# Fitting a minibinder to a dTTP/UTP pyrophosphatase

Our target is a dTTP/UTP pyrophosphatase, or possibly one domain of it: MKIVLASQSPRRKELLGRLVSEFAIQPAAIDETPIKGEDPVTYVQRMAYEKAQAVVEQQTEQTLVIASDTTVVHQQQILGKPVDLADAKATLQSLSGETHQVYTAVVLKSKEREEKILAQAEVTFYPLTEQEIDTYLATGDYQDKAGSYGIQSFAGAFVKEIRGDYYSIVGFPIGAVNQSLKKFVF

Our starting binder is a small helical protein: GLTAQEFFLTAYKNGLMTFEEVDEMFRWMQENGGTRDDYFEYFMRQNSDELDIDNVTDEDVIDFFRRLRQ

This is the structural model for those sequences.
Amino acid sequence: MKIVLASQSPRRKELLGRLVSEFAIQPAAIDETPIKGEDPVTYVQRMAYEKAQAVVEQQTEQTLVIASDTTVVHQQQILGKPVDLADAKATLQSLSGETHQVYTAVVLKSKEREEKILAQAEVTFYPLTEQEIDTYLATGDYQDKAGSYGIQSFAGAFVKEIRGDYYSIVGFPIGAVNQSLKKFVF
Amino acid sequence: GLTAQEFFLTAYKNGLMTFEEVDEMFRWMQENGGTRDDYFEYFMRQNSDELDIDNVTDEDVIDFFRRLRQ
Repeated sequence: MKIVLASQSPRRKELLGRLVSEFAIQPAAIDETPIKGEDPVTYVQRMAYEKAQAVVEQQTEQTLVIASDTTVVHQQQILGKPVDLADAKATLQSLSGETHQVYTAVVLKSKEREEKILAQAEVTFYPLTEQEIDTYLATGDYQDKAGSYGIQSFAGAFVKEIRGDYYSIVGFPIGAVNQSLKKFVF
Repeated sequence: GLTAQEFFLTAYKNGLMTFEEVDEMFRWMQENGGTRDDYFEYFMRQNSDELDIDNVTDEDVIDFFRRLRQ
């Protein structure tokens, strides 16, 4: 069975590569606009599903499509990708000394079977100085990341404690994915 | 003395943390139920003969990581 990862994320590519020797990359082009009133968990699950669905429709039989989406949530609000530097700074200031949630949904889908994963972690930041935030923002690392930070880069130094699945924070819960992969024939 | 946050911020700022080292740190924290400060104490205990933490500059941290990888 051919495996297709419906993501261009270098992090997801690297993590899936730990589990399987060969797969293709085919990003999904979908409307990622949240629905009014949609809670963050429902949103992230819908995004993973729609990405998998969009890519599987373009495949022949005997293809396993793996799609993922990650959402950062603080004070019941989705913290999306920043629109500019000021937005990223305001987001990091709001996370300073606080605990926020990270949800990652994964859908594994073939013509015959669908498996769904929802993974959660809590991340607690140290109190951050403006200088620490500005130093991080100067790296440019924040630009394409939900919550305006990546845990595997400079902003990893902001983290005091995590609870739950570390790889969910990175964006691909490899333990749960590995278990779900066992349900598919390769 | 040098705090965990100061040490790792200097290391990150200078590009001294590899993907594997970051993964190892967070996995250690998760597996041991520890904070960043707990990991720093563990990390420094494993490498303590190579850095004088009482009087540390950015250059000393950079030198420490270069020696660690030799």

Let's walk across the site. The binder's first helix lays Leu9 and Tyr12 against the target's Phe154 and Ala157. Its second helix sets Phe26 on a largely hydrophobic patch, while Asp23 pairs with the target's Arg18. Its third helix begins beside the target's Tyr126 and Lys160.

Every structure and binding effect here is a computer prediction, presumably a reasonable guess but never a measurement. We compare each mutant with the reference, the best design so far. Replacements are always in the binder.

## Gln5→Met/Thr35→Arg

With Gln5→Met/Thr35→Arg in place, the target is predicted to be engaged far less well than by the starting design. Gln5, in the first helix, touches the target's Tyr126 and hydrogen-bonds to its Glu132, a bond methionine cannot reproduce. Thr35, in a loop, grazes the target's Lys160, which might repel an arginine. The mutant finds no reliable docking position, and either replacement could be responsible.

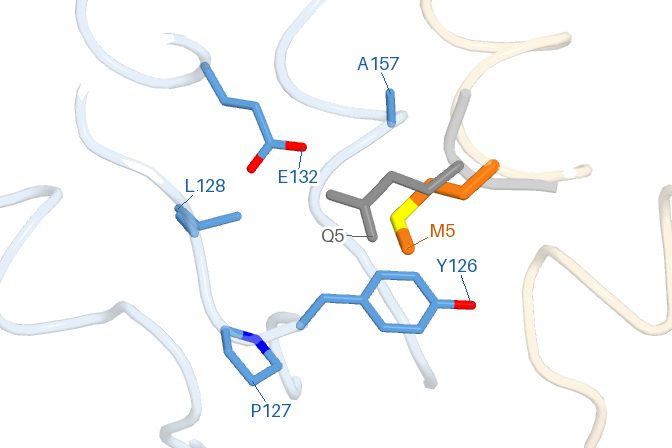
Gln5→Met, overlaid on the reference pose near the target's Tyr126 and Glu132, with the old side chain gray, the new one orange and target residues blue. These views use one predicted model apiece and draw its polar contacts as dashes; some don't hold up in repeat predictions, and the text doesn't count them.

## Leu9→Arg/Phe26→Met

After Leu9→Arg/Phe26→Met, the modelled binder holds the target much more loosely than the reference does. Leu9 lies against the target's Phe154 and Ala157, and Phe26 against its Ile151, Gly156, Val159, Ile162 and Tyr166. We have put a charge on one greasy surface and taken a ring off another. Both could hurt, but no convincing complex emerges to show how.

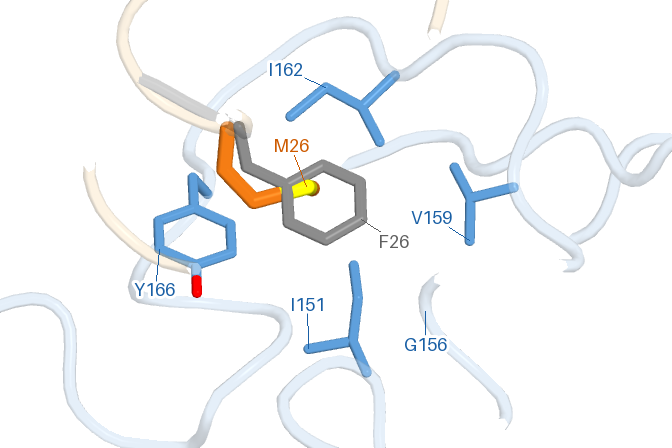
Phe26→Met, overlaid on the reference pose among the target's Ile151, Val159, Ile162 and Tyr166.

## Gln5→Asp/Arg36→Tyr

The computed outcome of Gln5→Asp/Arg36→Tyr is a large loss of engagement, with the binder's placement left uncertain. Aspartate would bring a negative charge toward the target's Glu132. Arg36, at the start of the third helix, rests on the target's Tyr126 and hydrogen-bonds to its Gly156 backbone, a reach that a rigid ring may not manage. We cannot separate the two effects.

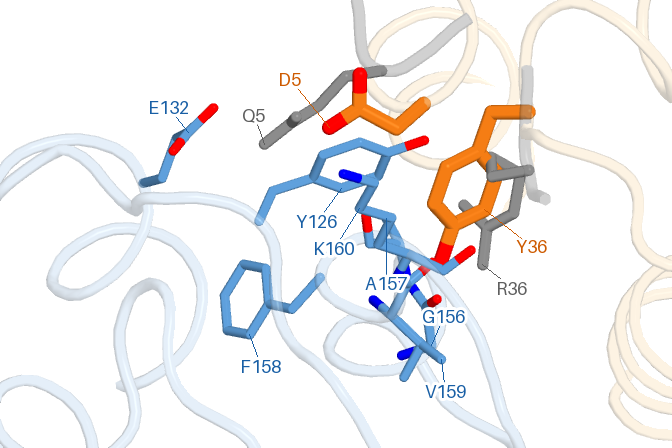
Gln5→Asp/Arg36→Tyr, overlaid on the reference pose near the target's Tyr126, Glu132, Gly156 and Lys160.

## Arg36→Lys

Once Arg36→Lys is introduced, the predicted interaction strengthens. Lysine keeps the contact with the target's Tyr126, the bond to Gly156 and the backbone-to-backbone bond with Lys160. It also leans on Lys160 and adds hydrogen bonds to the target backbone at Ala157 and Val159. Its compact tip probably suits these backbone oxygens better than arginine's broad one. This mutant becomes our reference.

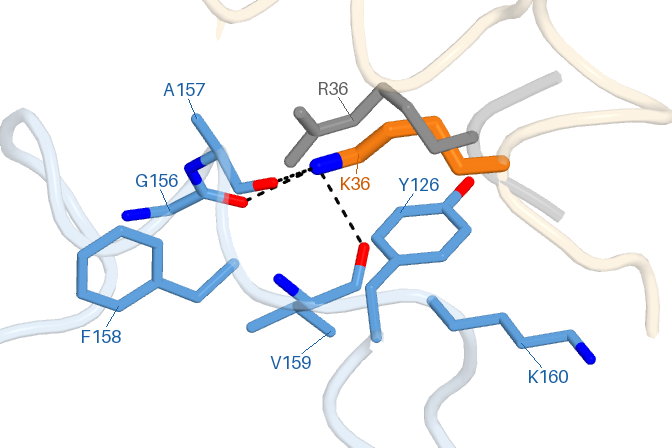
Arg36→Lys beside the target's Tyr126 and the stretch from Gly156 to Lys160.

## Phe26→His

Introducing Phe26→His is expected to lower binding sharply. Histidine still offers a ring, but a smaller, polar one, and no dependable pose results. Burying its nitrogens among the target's Ile151, Val159 and Ile162 is presumably costly, so this patch seems to need more than aromatic character.

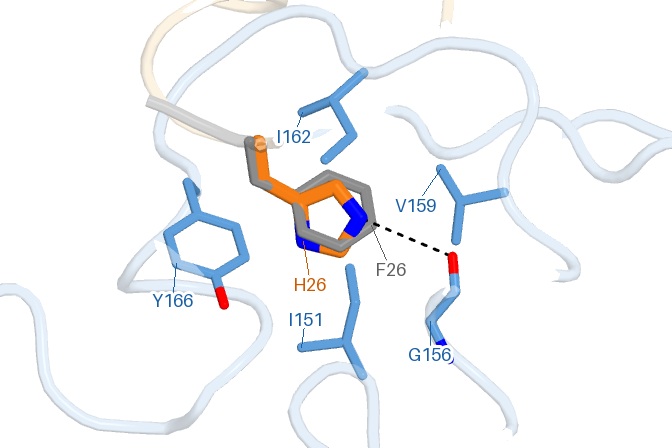
Phe26→His among the target's Ile151, Gly156, Val159, Ile162 and Tyr166.

## Gln30→His

Of the reference and the Gln30→His mutant, the better predicted binder is the reference, by a wide margin. In the reference, Gln30 reaches from the second helix to hydrogen-bond with the target's Tyr166 backbone. Histidine can form hydrogen bonds too, but perhaps not with that reach and angle. The mutant has no clear binding position.

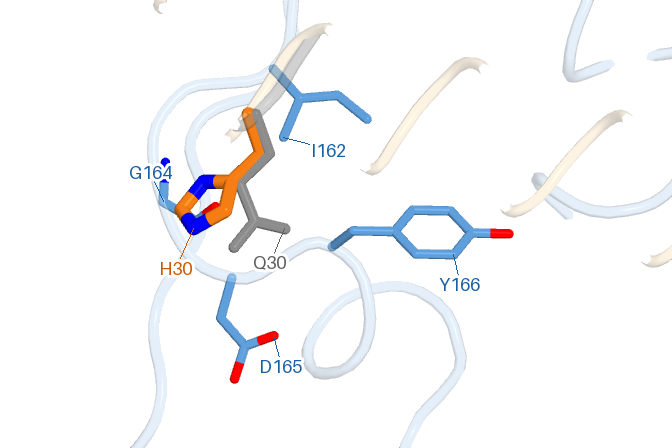
Gln30→His near the target's Ile162, Gly164, Asp165 and Tyr166.

## Thr35→Lys

With Thr35→Lys in place, the target is engaged far more poorly in the prediction. Thr35 now lies against the target's Glu161, so you might expect lysine to make a salt bridge. Yet the complex becomes uncertain. The target's Lys160 may repel it, or the binder's loop may need threonine to hold its shape. Either would fit the earlier arginine mutant too.

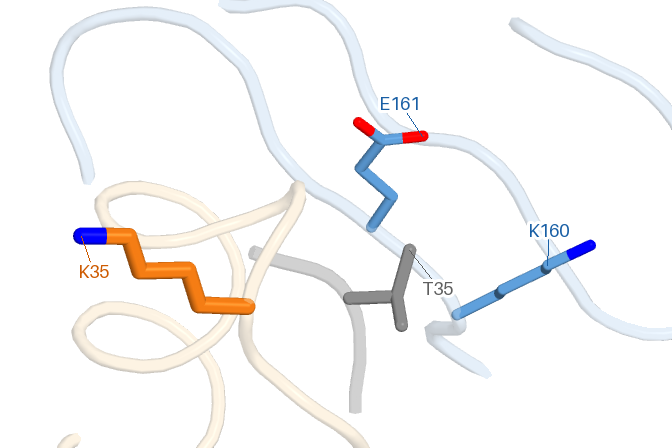
Thr35→Lys, overlaid on the reference pose beside the target's Lys160 and Glu161.

## Gln30→Phe

After Gln30→Phe, the binder's computed hold is far looser than the reference's, and its docking is unresolved. Phenylalanine's side chain cannot make Gln30's hydrogen bond to the target backbone. Together with histidine, this suggests that the spot suits a slim, flexible, polar side chain better than a ring.

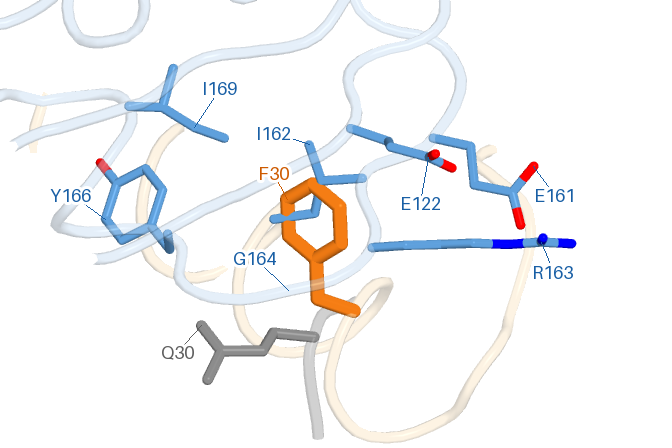
Gln30→Phe, overlaid on the reference pose near the target's Ile162, Gly164 and Tyr166.

## Gly33→His/Asp37→Gln

The predicted outcome of Gly33→His/Asp37→Gln is a severe loss, with no trustworthy pose. Gly33 has no lasting target contact, though loop glycines often allow turns that other residues resist. Asp37, in the third helix, hydrogen-bonds to the target's Tyr126, and the longer, neutral glutamine might miss that bond. Either change could account for the result.

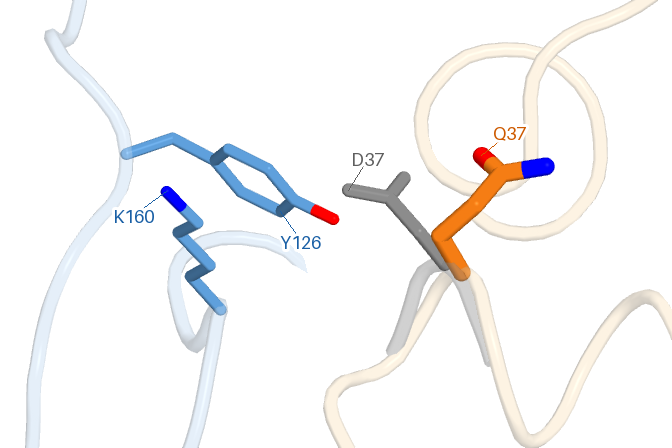
Asp37→Gln near the target's Tyr126 and Lys160.

## Tyr12→Phe

Once Tyr12→Phe is introduced, the modelled interaction grows stronger. Both rings cover the target's Ser153, Phe154, Gly156 and Ala157. The hydroxyl has no hydrogen bond to the target, so removing it may spare a polar group from burial. Elsewhere, the binder's Asp23 gains a salt bridge with the target's Arg11, though the contacts do not show why. We carry Phe12 forward.

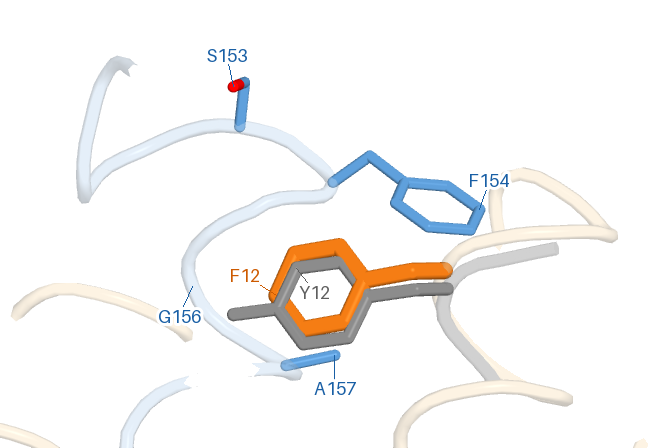
Tyr12→Phe against the target's Ser153, Phe154, Gly156 and Ala157.

## Arg27→Trp

Introducing Arg27→Trp is predicted to lower binding. Arg27, in the second helix, rests on the target's Tyr167 and hydrogen-bonds to it, but sits close to the target's equally positive Arg18. Tryptophan removes that repulsion yet makes no persistent target contact. Losing Tyr167 apparently outweighs the relief.

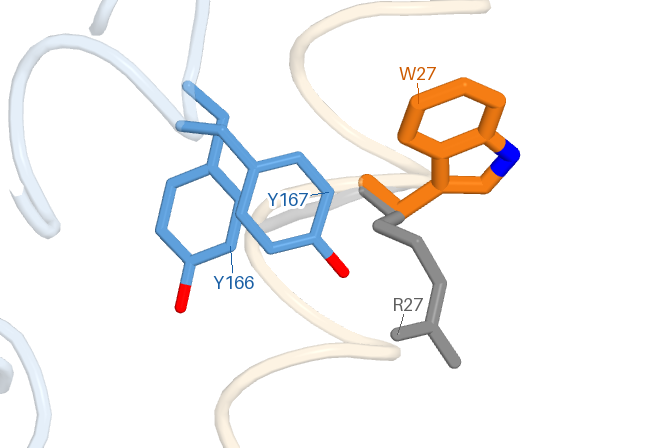
Arg27→Trp near the target's Tyr166 and Tyr167.

## Val22→Ile/Lys36→Gln

Between the reference and Val22→Ile/Lys36→Gln, the better computed binder is the mutant. Ile22, in the second helix, meets the target's Gln152 as valine does, with slightly more bulk. Gln36 gives up lysine's packing against the target's Lys160 but keeps Tyr126 and the bonds to the Gly156, Val159 and Lys160 backbone, so those need no positive charge. The binder's Asp23 loses its bridge to the target's Arg11. The contacts don't explain the gain or assign it to either replacement, and both go forward.

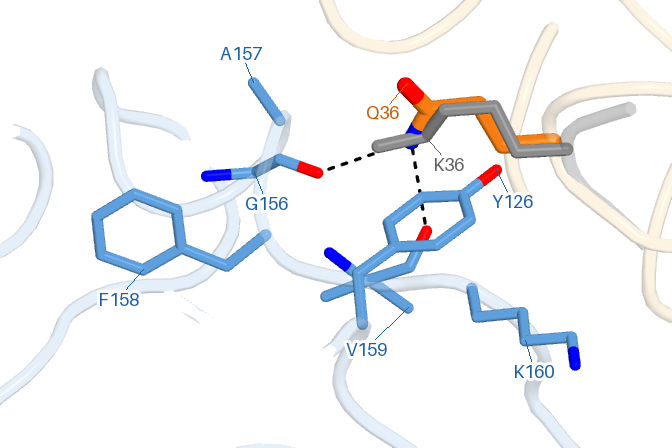
Lys36→Gln beside the target's Tyr126, Gly156, Val159 and Lys160.

## Asp23→Asn

With Asp23→Asn in place, predicted engagement falls far below the reference's. Asp23 forms a salt bridge with the target's Arg18 and hydrogen bonds with its Gln152 and Tyr166. Asparagine has nearly the same shape but no charge, and the binder no longer docks convincingly. The carboxylate looks like an anchor.

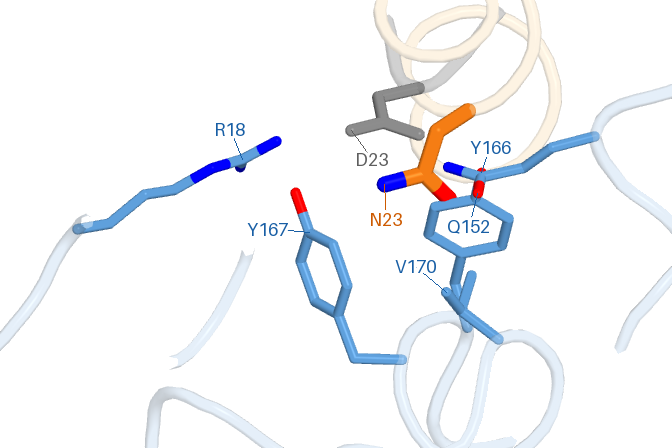
Asp23→Asn, overlaid on the reference pose near the target's Arg18, Gln152 and Tyr166.

## Phe8→Tyr/Gln36→Asn

After Phe8→Tyr/Gln36→Asn, the binder is expected to hold on more loosely. Either ring at position 8, in the first helix, only brushes the target's Ala157. The shorter Asn36 still bonds to the target's Val159 and now leans on Lys160, but misses Gly156. The binder's Arg27 also loses its hydrogen bond to the target's Tyr167. Reduced reach at 36 is a plausible cause, though not an isolated one. Notice that Asp23 regains the target's Arg11 and Arg27 moves clear of its Arg18, yet neither rescues the mutant.

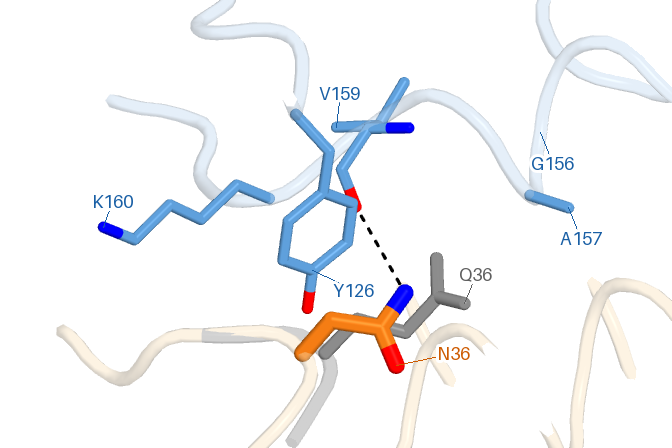
Gln36→Asn beside the target's Tyr126, Gly156, Val159 and Lys160.

## Phe26→Glu/Thr35→Arg

The modelled outcome of Phe26→Glu/Thr35→Arg is a steep loss, and no credible complex forms. Glutamate would push a charge into Phe26's hydrophobic patch, while arginine would bring a like charge to the target's Lys160, which Thr35 touches. Single replacements at both positions have already fared badly, so both may contribute.

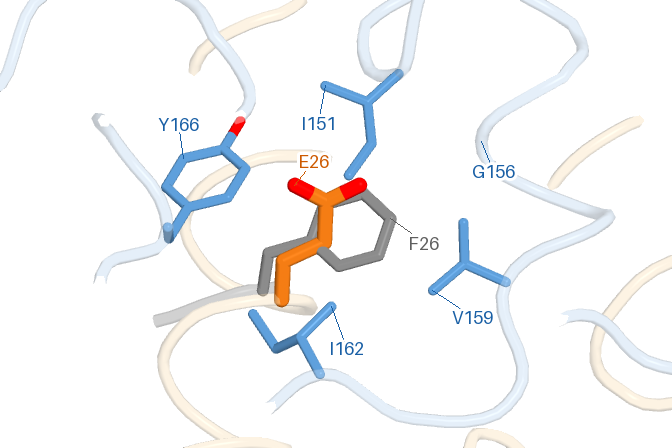
Phe26→Glu, overlaid on the reference pose among the target's Ile151, Val159, Ile162 and Tyr166.

## Thr10→Val/Arg27→Glu

Once Thr10→Val/Arg27→Glu is introduced, the computed interaction strengthens. Position 10, in the first helix, makes no regular target contact either way. Glu27 removes the positive charge near the target's Arg18 and, unlike tryptophan, keeps both the packing and the hydrogen bond with Tyr167. That is an appealing explanation, although Val10 could help indirectly. The binder's Met29 loses touch with the target's Glu161. Both replacements enter the reference.

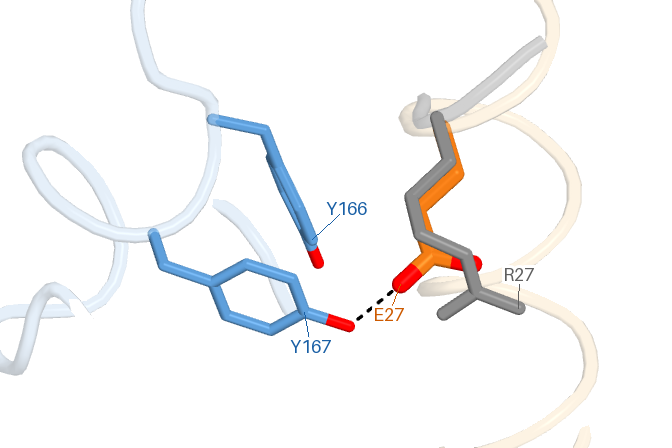
Arg27→Glu beside the target's Tyr166 and Tyr167.

## Asp23→Glu/Gln36→Leu

Introducing Asp23→Glu/Gln36→Leu is predicted to cut binding drastically, leaving the pose in doubt. Asp23 now bridges to the target's Arg11 and Arg18, and glutamate keeps the charge but may overshoot these partners. Leucine's side chain cannot make Gln36's hydrogen bonds to the target's Gly156 and Val159. We cannot tell which matters more.

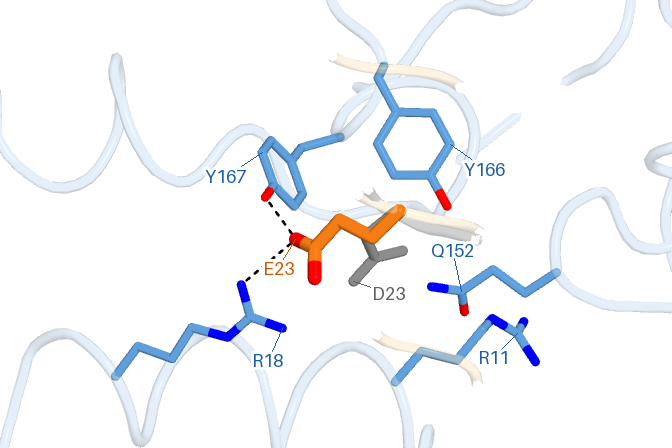
Asp23→Glu near the target's Arg11, Arg18, Gln152 and Tyr166.

## Ile22→Phe/Glu41→Asp

Of the reference and Ile22→Phe/Glu41→Asp, the stronger predicted binder is the reference. Phe22 keeps the target's Gln152 and adds Ser153. However, the binder's Phe12 loses Ser153, and its Leu9 loses the target's Glu132 and Phe158. The larger ring may nudge the first helix away. Position 41, in the third helix, has no stable target contact with either residue, but an indirect effect remains possible.

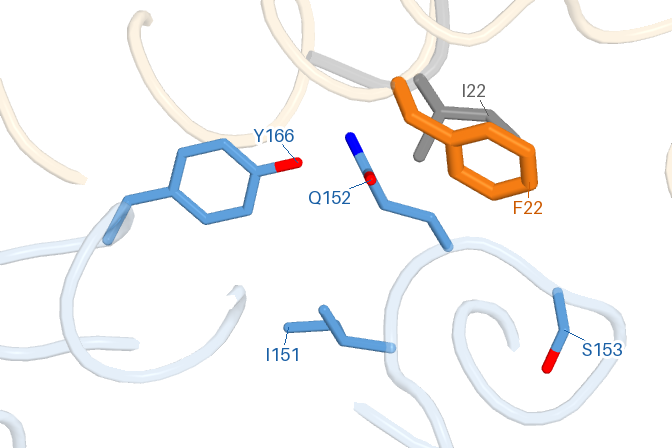
Ile22→Phe near the target's Ile151, Gln152, Ser153 and Tyr166.

## The overall best design

Our best design carries Thr10→Val/Tyr12→Phe/Val22→Ile/Arg27→Glu/Arg36→Gln: GLTAQEFFLVAFKNGLMTFEEIDEMFEWMQENGGTQDDYFEYFMRQNSDELDIDNVTDEDVIDFFRRLRQ

It is predicted to bind far better than the starting design, with a confidently modelled interface.

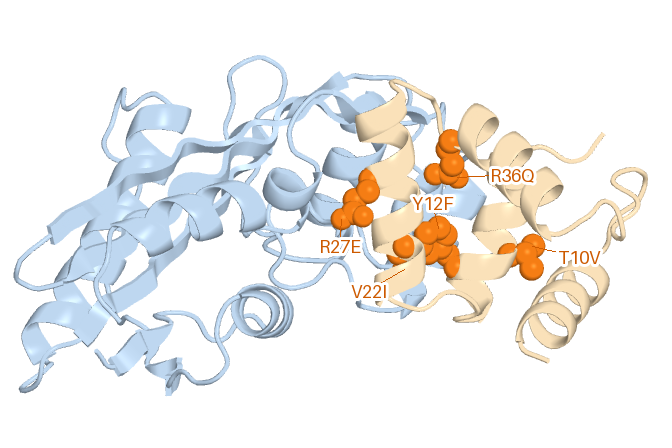
The final complex, with the target pale blue, the binder pale orange and side chains that differ from the start as orange spheres.

## What this target wants

The predictions favor a hydrophobic center, with the binder's Phe26 on the target's Ile151, Val159, Ile162 and Tyr166, and its Leu9 and Phe12 over the target's Phe154 and Ala157. Beside the target's Gln152, they favor a medium-sized hydrophobic residue at binder position 22, though that evidence comes from paired replacements.

Around this center, they favor well-placed polar groups. The binder's Asp23 meets the target's arginines, and its Glu27 and Asp37 bond to the target's Tyr167 and Tyr126. Binder positions 30 and 36 suit flexible side chains long enough to hydrogen-bond with the target's backbone, with glutamine serving at both and lysine also at 36.

In the binder, the predictions argue against polar residues at 26, loss of charge at 23, rings at 30, tryptophan at 27 and long positive side chains in place of Thr35. They also suggest caution with extra bulk at 22, and with short or nonpolar side chains at 36.